The target is antitermination protein Q from Xenorhabdus, or possibly one domain of it. The site is largely helical and sets acidic side chains among hydrophobic ones, and the binder is a nanobody that meets it with all three CDR loops.

Target sequence: MRDIQQVLVRWGGWSSNLTNVGWSPIAAGFSGLLPANGDNRLTCSDEDGLIVDLCVARLQAIGQSEELEYLQQHYIRGRSKREIARDAYVSESLVRHRMQVAESFIAGCLDMLGIQLDMDVSVKKQSIRR

Starting nanobody: EVQLLESGGGEVQPGGSLRLSCAASGFPFHLTAMSWYRQAPGKQREWVSTIYPLGETEYAESVKGRFTISRDNAKNTLYLQMSSLRAEDTAVYYCATGRRARPIPGDGEPLYWGQGTLVTVKP

Backbone model:
Amino acid sequence: MRDIQQVLVRWGGWSSNLTNVGWSPIAAGFSGLLPANGDNRLTCSDEDGLIVDLCVARLQAIGQSEELEYLQQHYIRGRSKREIARDAYVSESLVRHRMQVAESFIAGCLDMLGIQLDMDVSVKKQSIRR
Amino acid sequence: EVQLLESGGGEVQPGGSLRLSCAASGFPFHLTAMSWYRQAPGKQREWVSTIYPLGETEYAESVKGRFTISRDNAKNTLYLQMSSLRAEDTAVYYCATGRRARPIPGDGEPLYWGQGTLVTVKP
Repeated sequence: MRDIQQVLVRWGGWSSNLTNVGWSPIAAGFSGLLPANGDNRLTCSDEDGLIVDLCVARLQAIGQSEELEYLQQHYIRGRSKREIARDAYVSESLVRHRMQVAESFIAGCLDMLGIQLDMDVSVKKQSIRR
Repeated sequence: EVQLLESGGGEVQPGGSLRLSCAASGFPFHLTAMSWYRQAPGKQREWVSTIYPLGETEYAESVKGRFTISRDNAKNTLYLQMSSLRAEDTAVYYCATGRRARPIPGDGEPLYWGQGTLVTVKP
């Protein structure tokens, strides 16, 4: 069973790396969303990133654009859930709830595809207790 | 290496039709959003249309109802069918991509572009 938050951390790093994903920022003032930290973020292979990206994009197809935006702001742009809530004029609890719904949806999409990911060695939960 | 190669441009009379093609290689085409942009002489480049991996399409208001974007994933080819062409549609048309399923908030223009193909609508 995948830790979906660890999957999305790596997808976020993949998405934020211009070498892997080729969109420029719109403008310097707007692009002040993320510092250019570069190499310290966890990432994933190009194939894994695109498979996760396809699952993430399904949120828009089912009309959950707000959940998609929160997910992108957090995992790609590095904004805290508190910052997202402040800027959207909603409670942090609502942001957390909507993100959990989105995370569960994406986990379901990945499970339905039945595809092994390169990142699976790093994001699957251990079953051993002690 | 990402390669995008446009074709199909040319001269046409007002009210005419043209079909543009963009051959793509070097990335998983079927998992990526693909876009058309255009740049008229002396103007800034403007977005025309986008098609997403699962088939959703979007159009600029200036072309809605006249242009149709499509893709053939088996051929790694993007298309733009242009109809009811007007003088203001005269531009170099570019195929472009950011190599992902959907741009994120804050994304500007894609970083990968074709060479462009000239469409001239004669007055």

Structures and outcomes here are model predictions, so experiments might show different effects on binding. Each round mutates the reference, the best nanobody so far, and is judged against it.

Q: In the nanobody's CDR3, A101 rests against target D53 and hydrogen-bonds to it through the backbone, while I104 touches target Q72 and I76. What does A101D+I104H do?

A: It underperforms the reference in silico, with no reliable pose. An aspartate beside target D53 probably meets charge repulsion, though the histidine may also contribute.

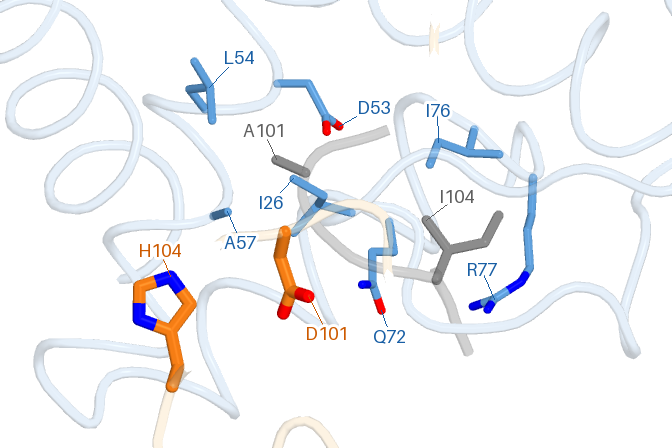
A101D+I104H near target D53, Q72 and I76, with old side chains gray, new ones orange and target residues blue. Here and below, any dashes link polar atoms that lie close in one sampled model; the text follows the consensus of the predictions, so the two can differ.

Q: R100 in CDR3 forms a salt bridge with target D53, hydrogen-bonds to S15 and lies against V21 and W23. Binder E109 only grazes target W23 and S24. How does R100K+E109Y fare?

A: The pair underperforms in silico, and its placement is uncertain. Lysine keeps the charge but may not span both polar partners as arginine can. The tyrosine's share is unknown.

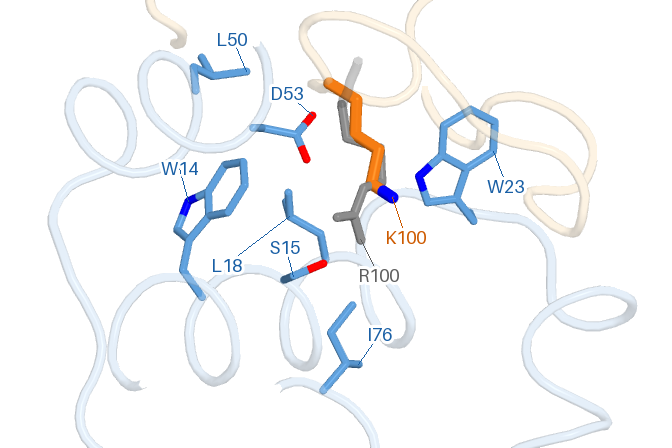
R100K among target S15, W23 and D53.

Q: What if A101H alone replaces the small side chain next to target D53?

A: In silico, it underperforms by a wide margin. No dependable pose emerges, but a ring plausibly needs more room than this spot offers.

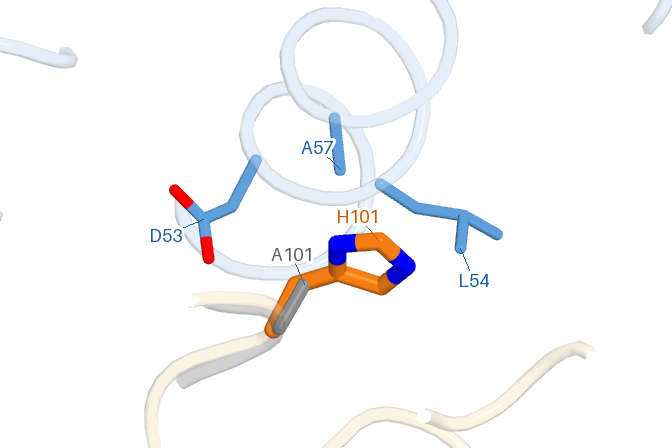
A101H laid onto the reference pose, beside target D53, L54 and A57.

Q: In CDR3, R99 makes a salt bridge with target D46, and G106 has no steady partner. What follows from R99N+G106L?

A: This variant underperforms heavily in silico and cannot be placed with confidence. Losing the charge pair is a likely cost, and replacing glycine could also restrict the loop.

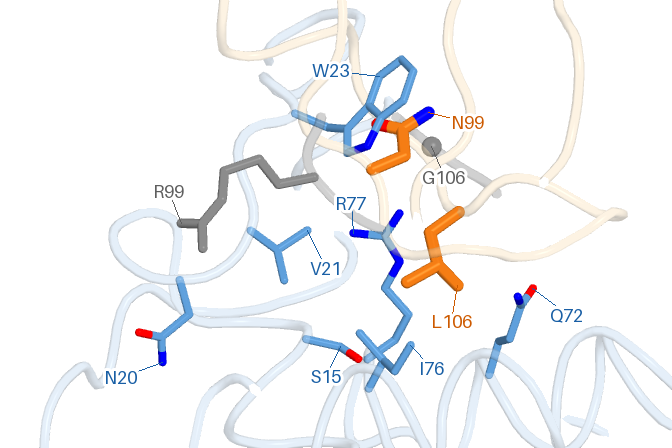
R99N+G106L overlaid on the reference pose, with target S15, W23 and Q72.

Q: E56 in CDR2 just brushes target Q60. How does E56Y compare?

A: The tyrosine underperforms in silico, leaving the pose unresolved. So light an original contact does not explain the result.

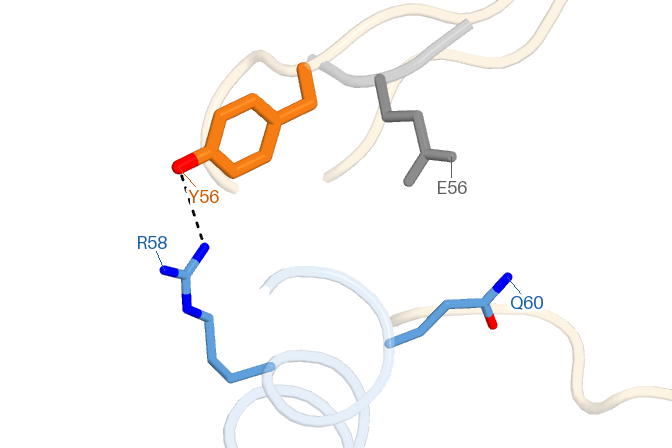
E56Y near target R58 and Q60.

Q: Binder A101 uses its backbone to hydrogen-bond with target D53. What happens with A101P?

A: Proline underperforms alanine in silico, and its contacts are uncertain. It has no backbone NH to donate, so it presumably forfeits that bond.

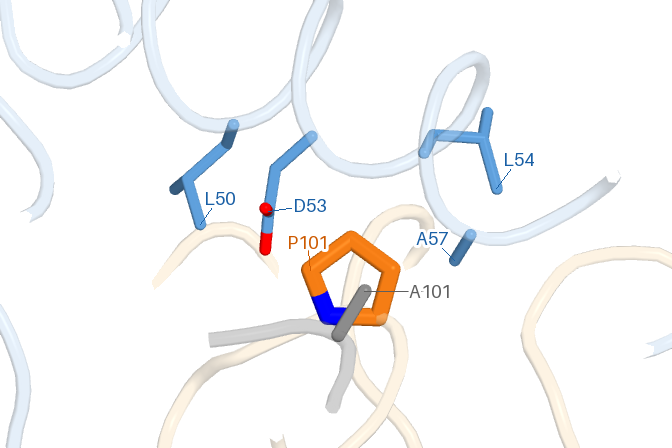
A101P beside target L50, D53, L54 and A57.

Q: T97, at the start of CDR3, makes no lasting contact, whereas R100 engages target S15, V21, W23 and D53. Where does T97D+R100G land?

A: Far below the reference: it underperforms in silico and lacks a trustworthy pose. Glycine removes the arginine's whole side-chain network, the likeliest cause, although T97D is not tested separately.

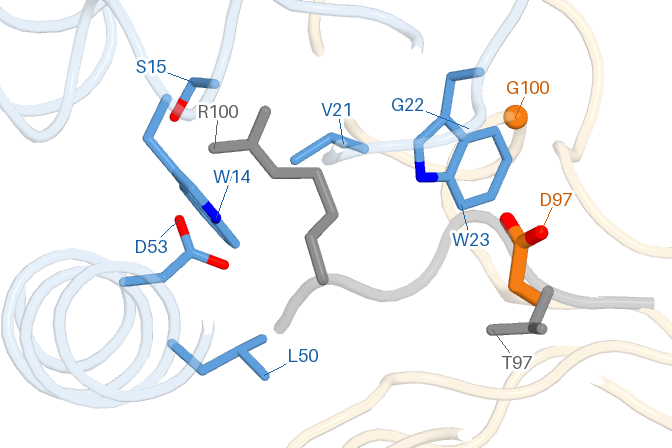
T97D+R100G laid onto the reference pose, with target S15, W23 and D53.

Q: L31 in CDR1 leans on target L50, and P105 in CDR3 on target Q72. What comes of L31I+P105L?

A: Together they underperform in silico, with no clear binding geometry. Both positions stay nonpolar, so side-chain shape or loop stiffness may be what matters.

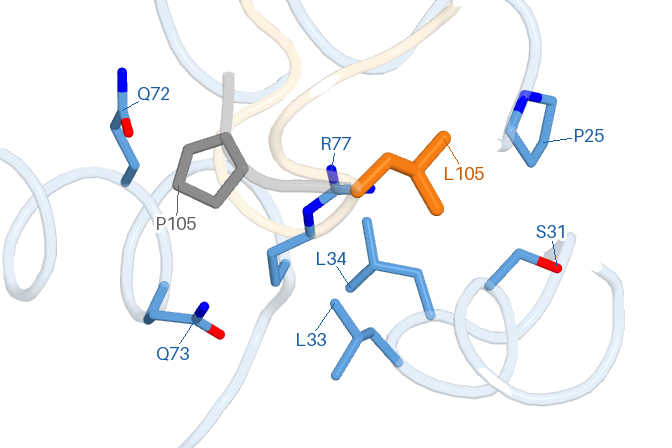
P105L overlaid on the reference pose, near target Q72, Q73 and R77.

Q: A101Q puts a neutral, flexible side chain where alanine meets target D53. What is the result?

A: Glutamine underperforms in silico and yields no convincing pose. Taken with histidine, it suggests that size matters here even without a negative charge.

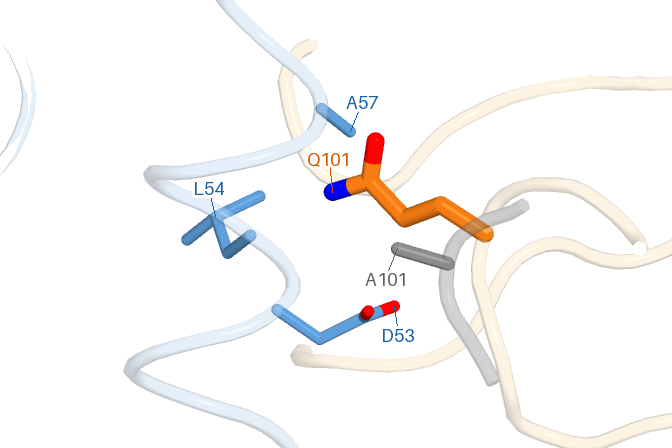
A101Q next to target D53, L54 and A57.

Q: P53 in CDR2 sits against target L54, and P103 in CDR3 against target W23. How does the nanobody respond to P53M+P103S?

A: It underperforms in silico, and the new contacts cannot be read reliably. Either proline may help shape its loop as well as supply a nonpolar surface.

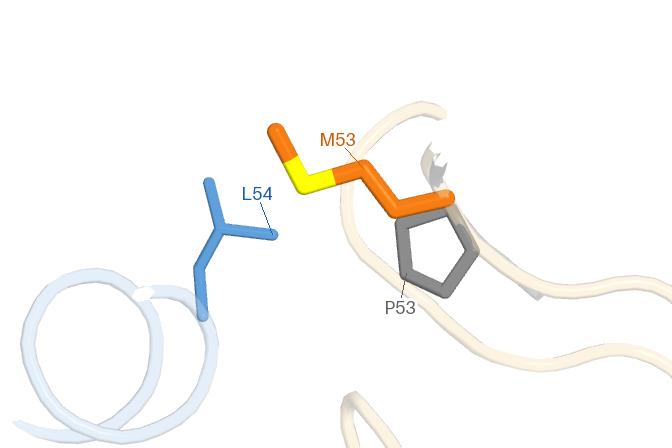
P53M laid onto the reference pose, beside target L54.

Q: The backbone of G98 in CDR3 hydrogen-bonds to target G22 and W23. What does G98T do?

A: It outperforms the reference by a large margin in silico and takes its place. The pose shifts, and T98 gives up those bonds and only skims target L18. Binder P28 gains contact with target D46 and E47, and binder L31 with E47. Meanwhile, binder R102 no longer rests on target Q60, nor binder P110 and L111 on target W23.

Since threonine itself touches so little, the benefit is probably indirect. Its branched side chain may restrict CDR3 and favor a seating that brings CDR1 closer to the target.

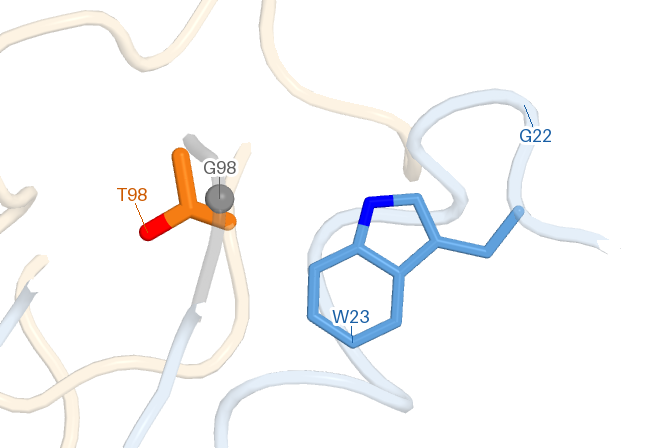
G98T with target G22 and W23.

Q: With T98 in place, binder L31 contacts target E47 and L50, and binder R102 lies against target A57. What about L31V+R102K?

A: Conservative as they look, these mutations underperform badly in silico, without a reliable pose. Valine may fall short of leucine's partners, or lysine may fit less well than arginine.

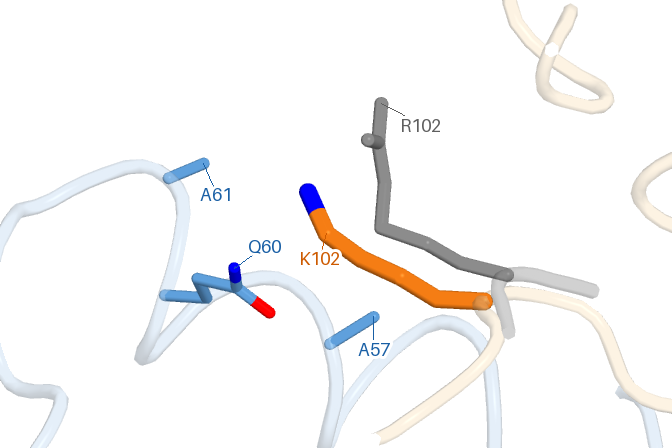
R102K near target A57, Q60 and A61.

Q: Binder A101 now touches target L54 as well as D53, while binder L31 meets target E47 and L50. How does L31V+A101V turn out?

A: The variant underperforms sharply in silico, and its position is uncertain. Crowding at 101 would fit the earlier rounds, but L31V is shared with the previous variant and could account for much of the loss.

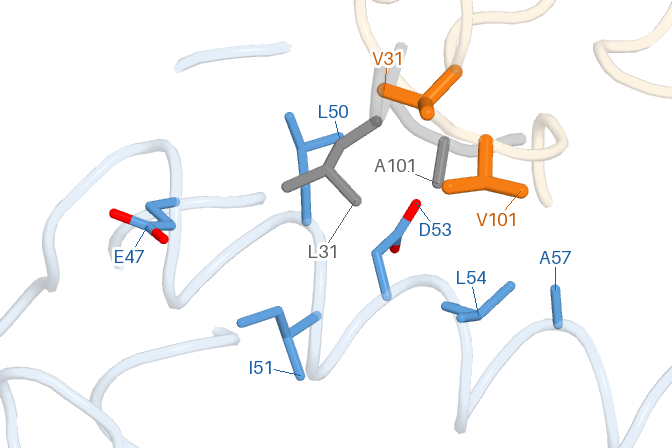
L31V+A101V among target E47, L50, D53 and L54.

Q: H30 in CDR1 makes glancing contact with target E47, and binder R99 lies along target L18 while pairing with D46. What is the effect of H30W+R99G?

A: By a wide gap, it underperforms in silico, giving no dependable structure. Both rounds that remove R99 fall steeply, which points to its salt bridge, though each carries a second mutation.

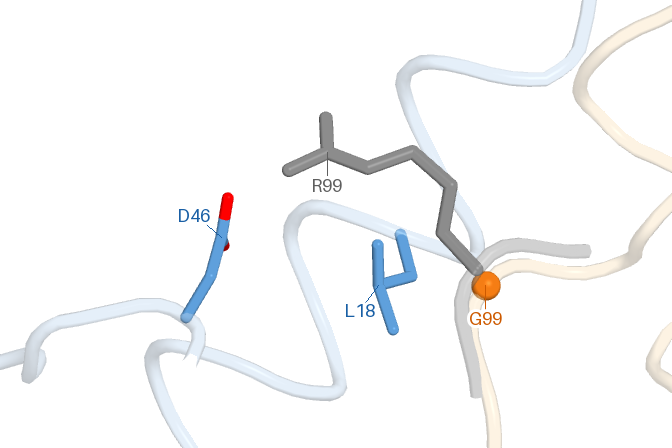
R99G beside target L18 and D46.

Q: Binder R100 still bonds to target S15 and D53, and binder I104 touches target Q72. What happens with R100E+I104W?

A: In silico this pair underperforms severely, and no pose is credible. Reversing the charge probably turns attraction to target D53 into repulsion, and the bulky tryptophan may add to the cost.

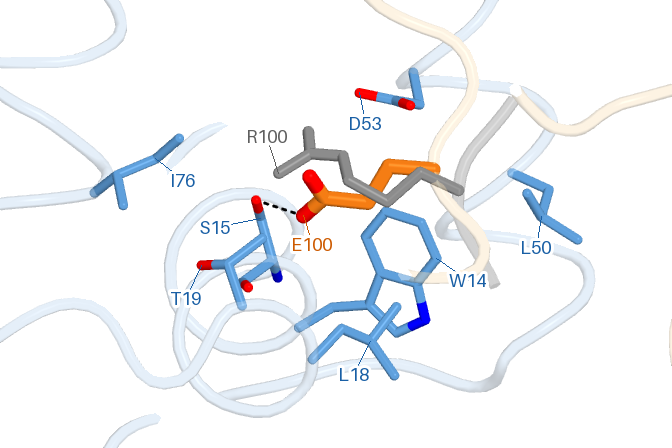
R100E among target S15, L18 and D53.

Q: Binder P105 now only grazes target Q72 and R77, while binder L31 rests on target E47 and L50. Where does L31V+P105Y stand?

A: It underperforms greatly in silico, with its contacts unresolved. Every variant carrying L31V has dropped far, suggesting that leucine's reach matters, although none isolates it.

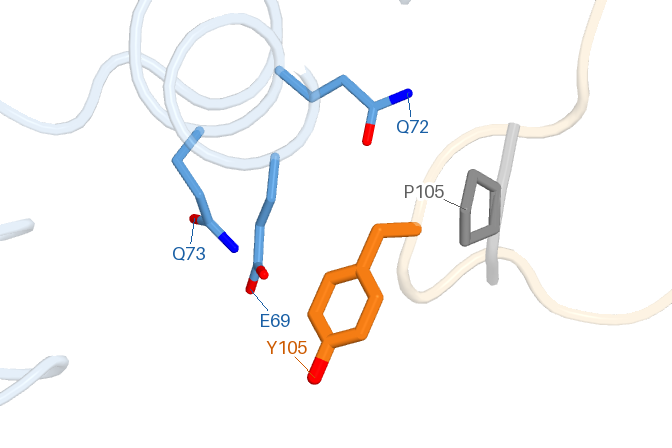
P105Y near target E69, Q72 and Q73.

Q: Binder I104 lies against target Q72, and its neighbor P105 skims target Q72 and R77. What does I104L+P105G bring?

A: This pair outperforms the reference in silico, and both mutations carry forward. L104 keeps target Q72 and adds W11 and L68, while G105 lightly touches target Q60 and Q72. Leucine's shape, perhaps helped by a looser backbone, seems to reach more hydrophobic surface.

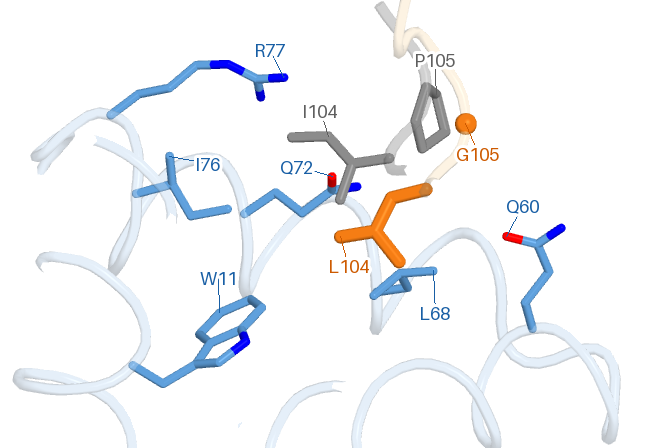
I104L+P105G with target W11, Q60, L68 and Q72.

Q: P28 in CDR1 contacts target D46, E47 and L50, and binder G105 brushes target Q60 and Q72. How does P28T+G105P compare?

A: It outperforms in silico and becomes the reference. T28 hydrogen-bonds to target D46 through both backbone and side chain, while still touching E47 and L50. The restored P105 settles against target Q60 and L68, and binder L104 loses target W11 and L68. Threonine offers an NH and a hydroxyl that proline lacks, a plausible benefit beside an aspartate, but the credit cannot be divided between the mutations.

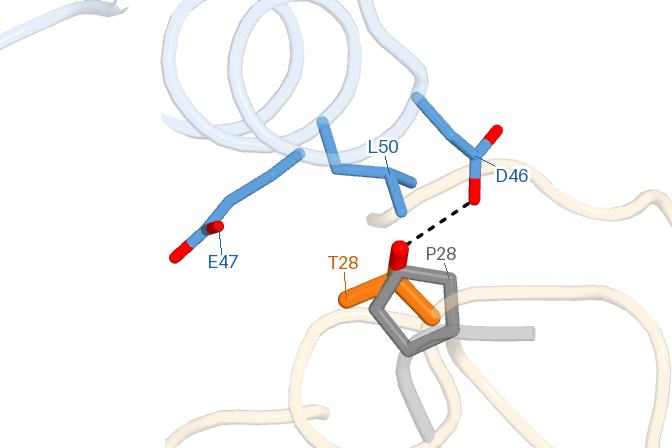
P28T beside target D46, E47 and L50.

The best design overall is the starting nanobody with P28T+G98T+I104L. It far outperforms the start in silico, and its interface is predicted with confidence.

Final nanobody: EVQLLESGGGEVQPGGSLRLSCAASGFTFHLTAMSWYRQAPGKQREWVSTIYPLGETEYAESVKGRFTISRDNAKNTLYLQMSSLRAEDTAVYYCATTRRARPLPGDGEPLYWGQGTLVTVKP

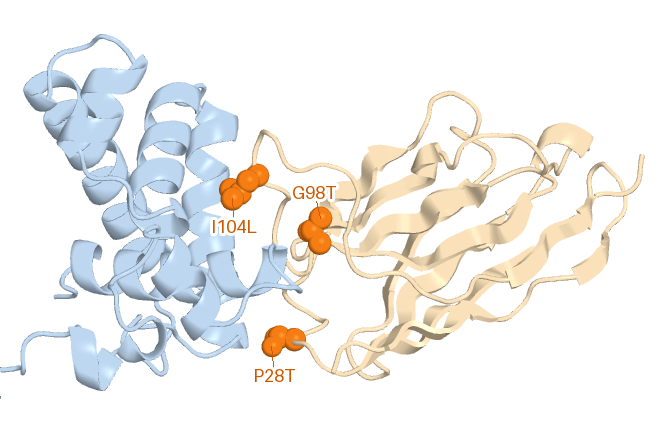
The whole final complex, with the target pale blue, the binder pale orange and side chains that differ from the start as orange spheres.

For this target, the predictions favor a binder that gives its aspartates polar partners. Binder R99 forms a salt bridge with target D46, which also takes hydrogen bonds from binder T28. Binder R100 links target D53 and S15, and a small alanine at 101 offers D53 its backbone. Threonine at binder position 98, the only mutation to show a gain on its own, appears to set how the loops sit.

Around that core, the predictions favor closely fitted nonpolar side chains: binder L31 against target E47 and L50, binder P53 against target L54, and binder L104 and P105 along target Q60, L68 and Q72. They disfavor bulk or proline at binder position 101 and tyrosine at 56. On the less direct evidence of paired mutations, they also argue against replacing R99 or R100, shortening L31, or placing an acidic side chain next to target D53.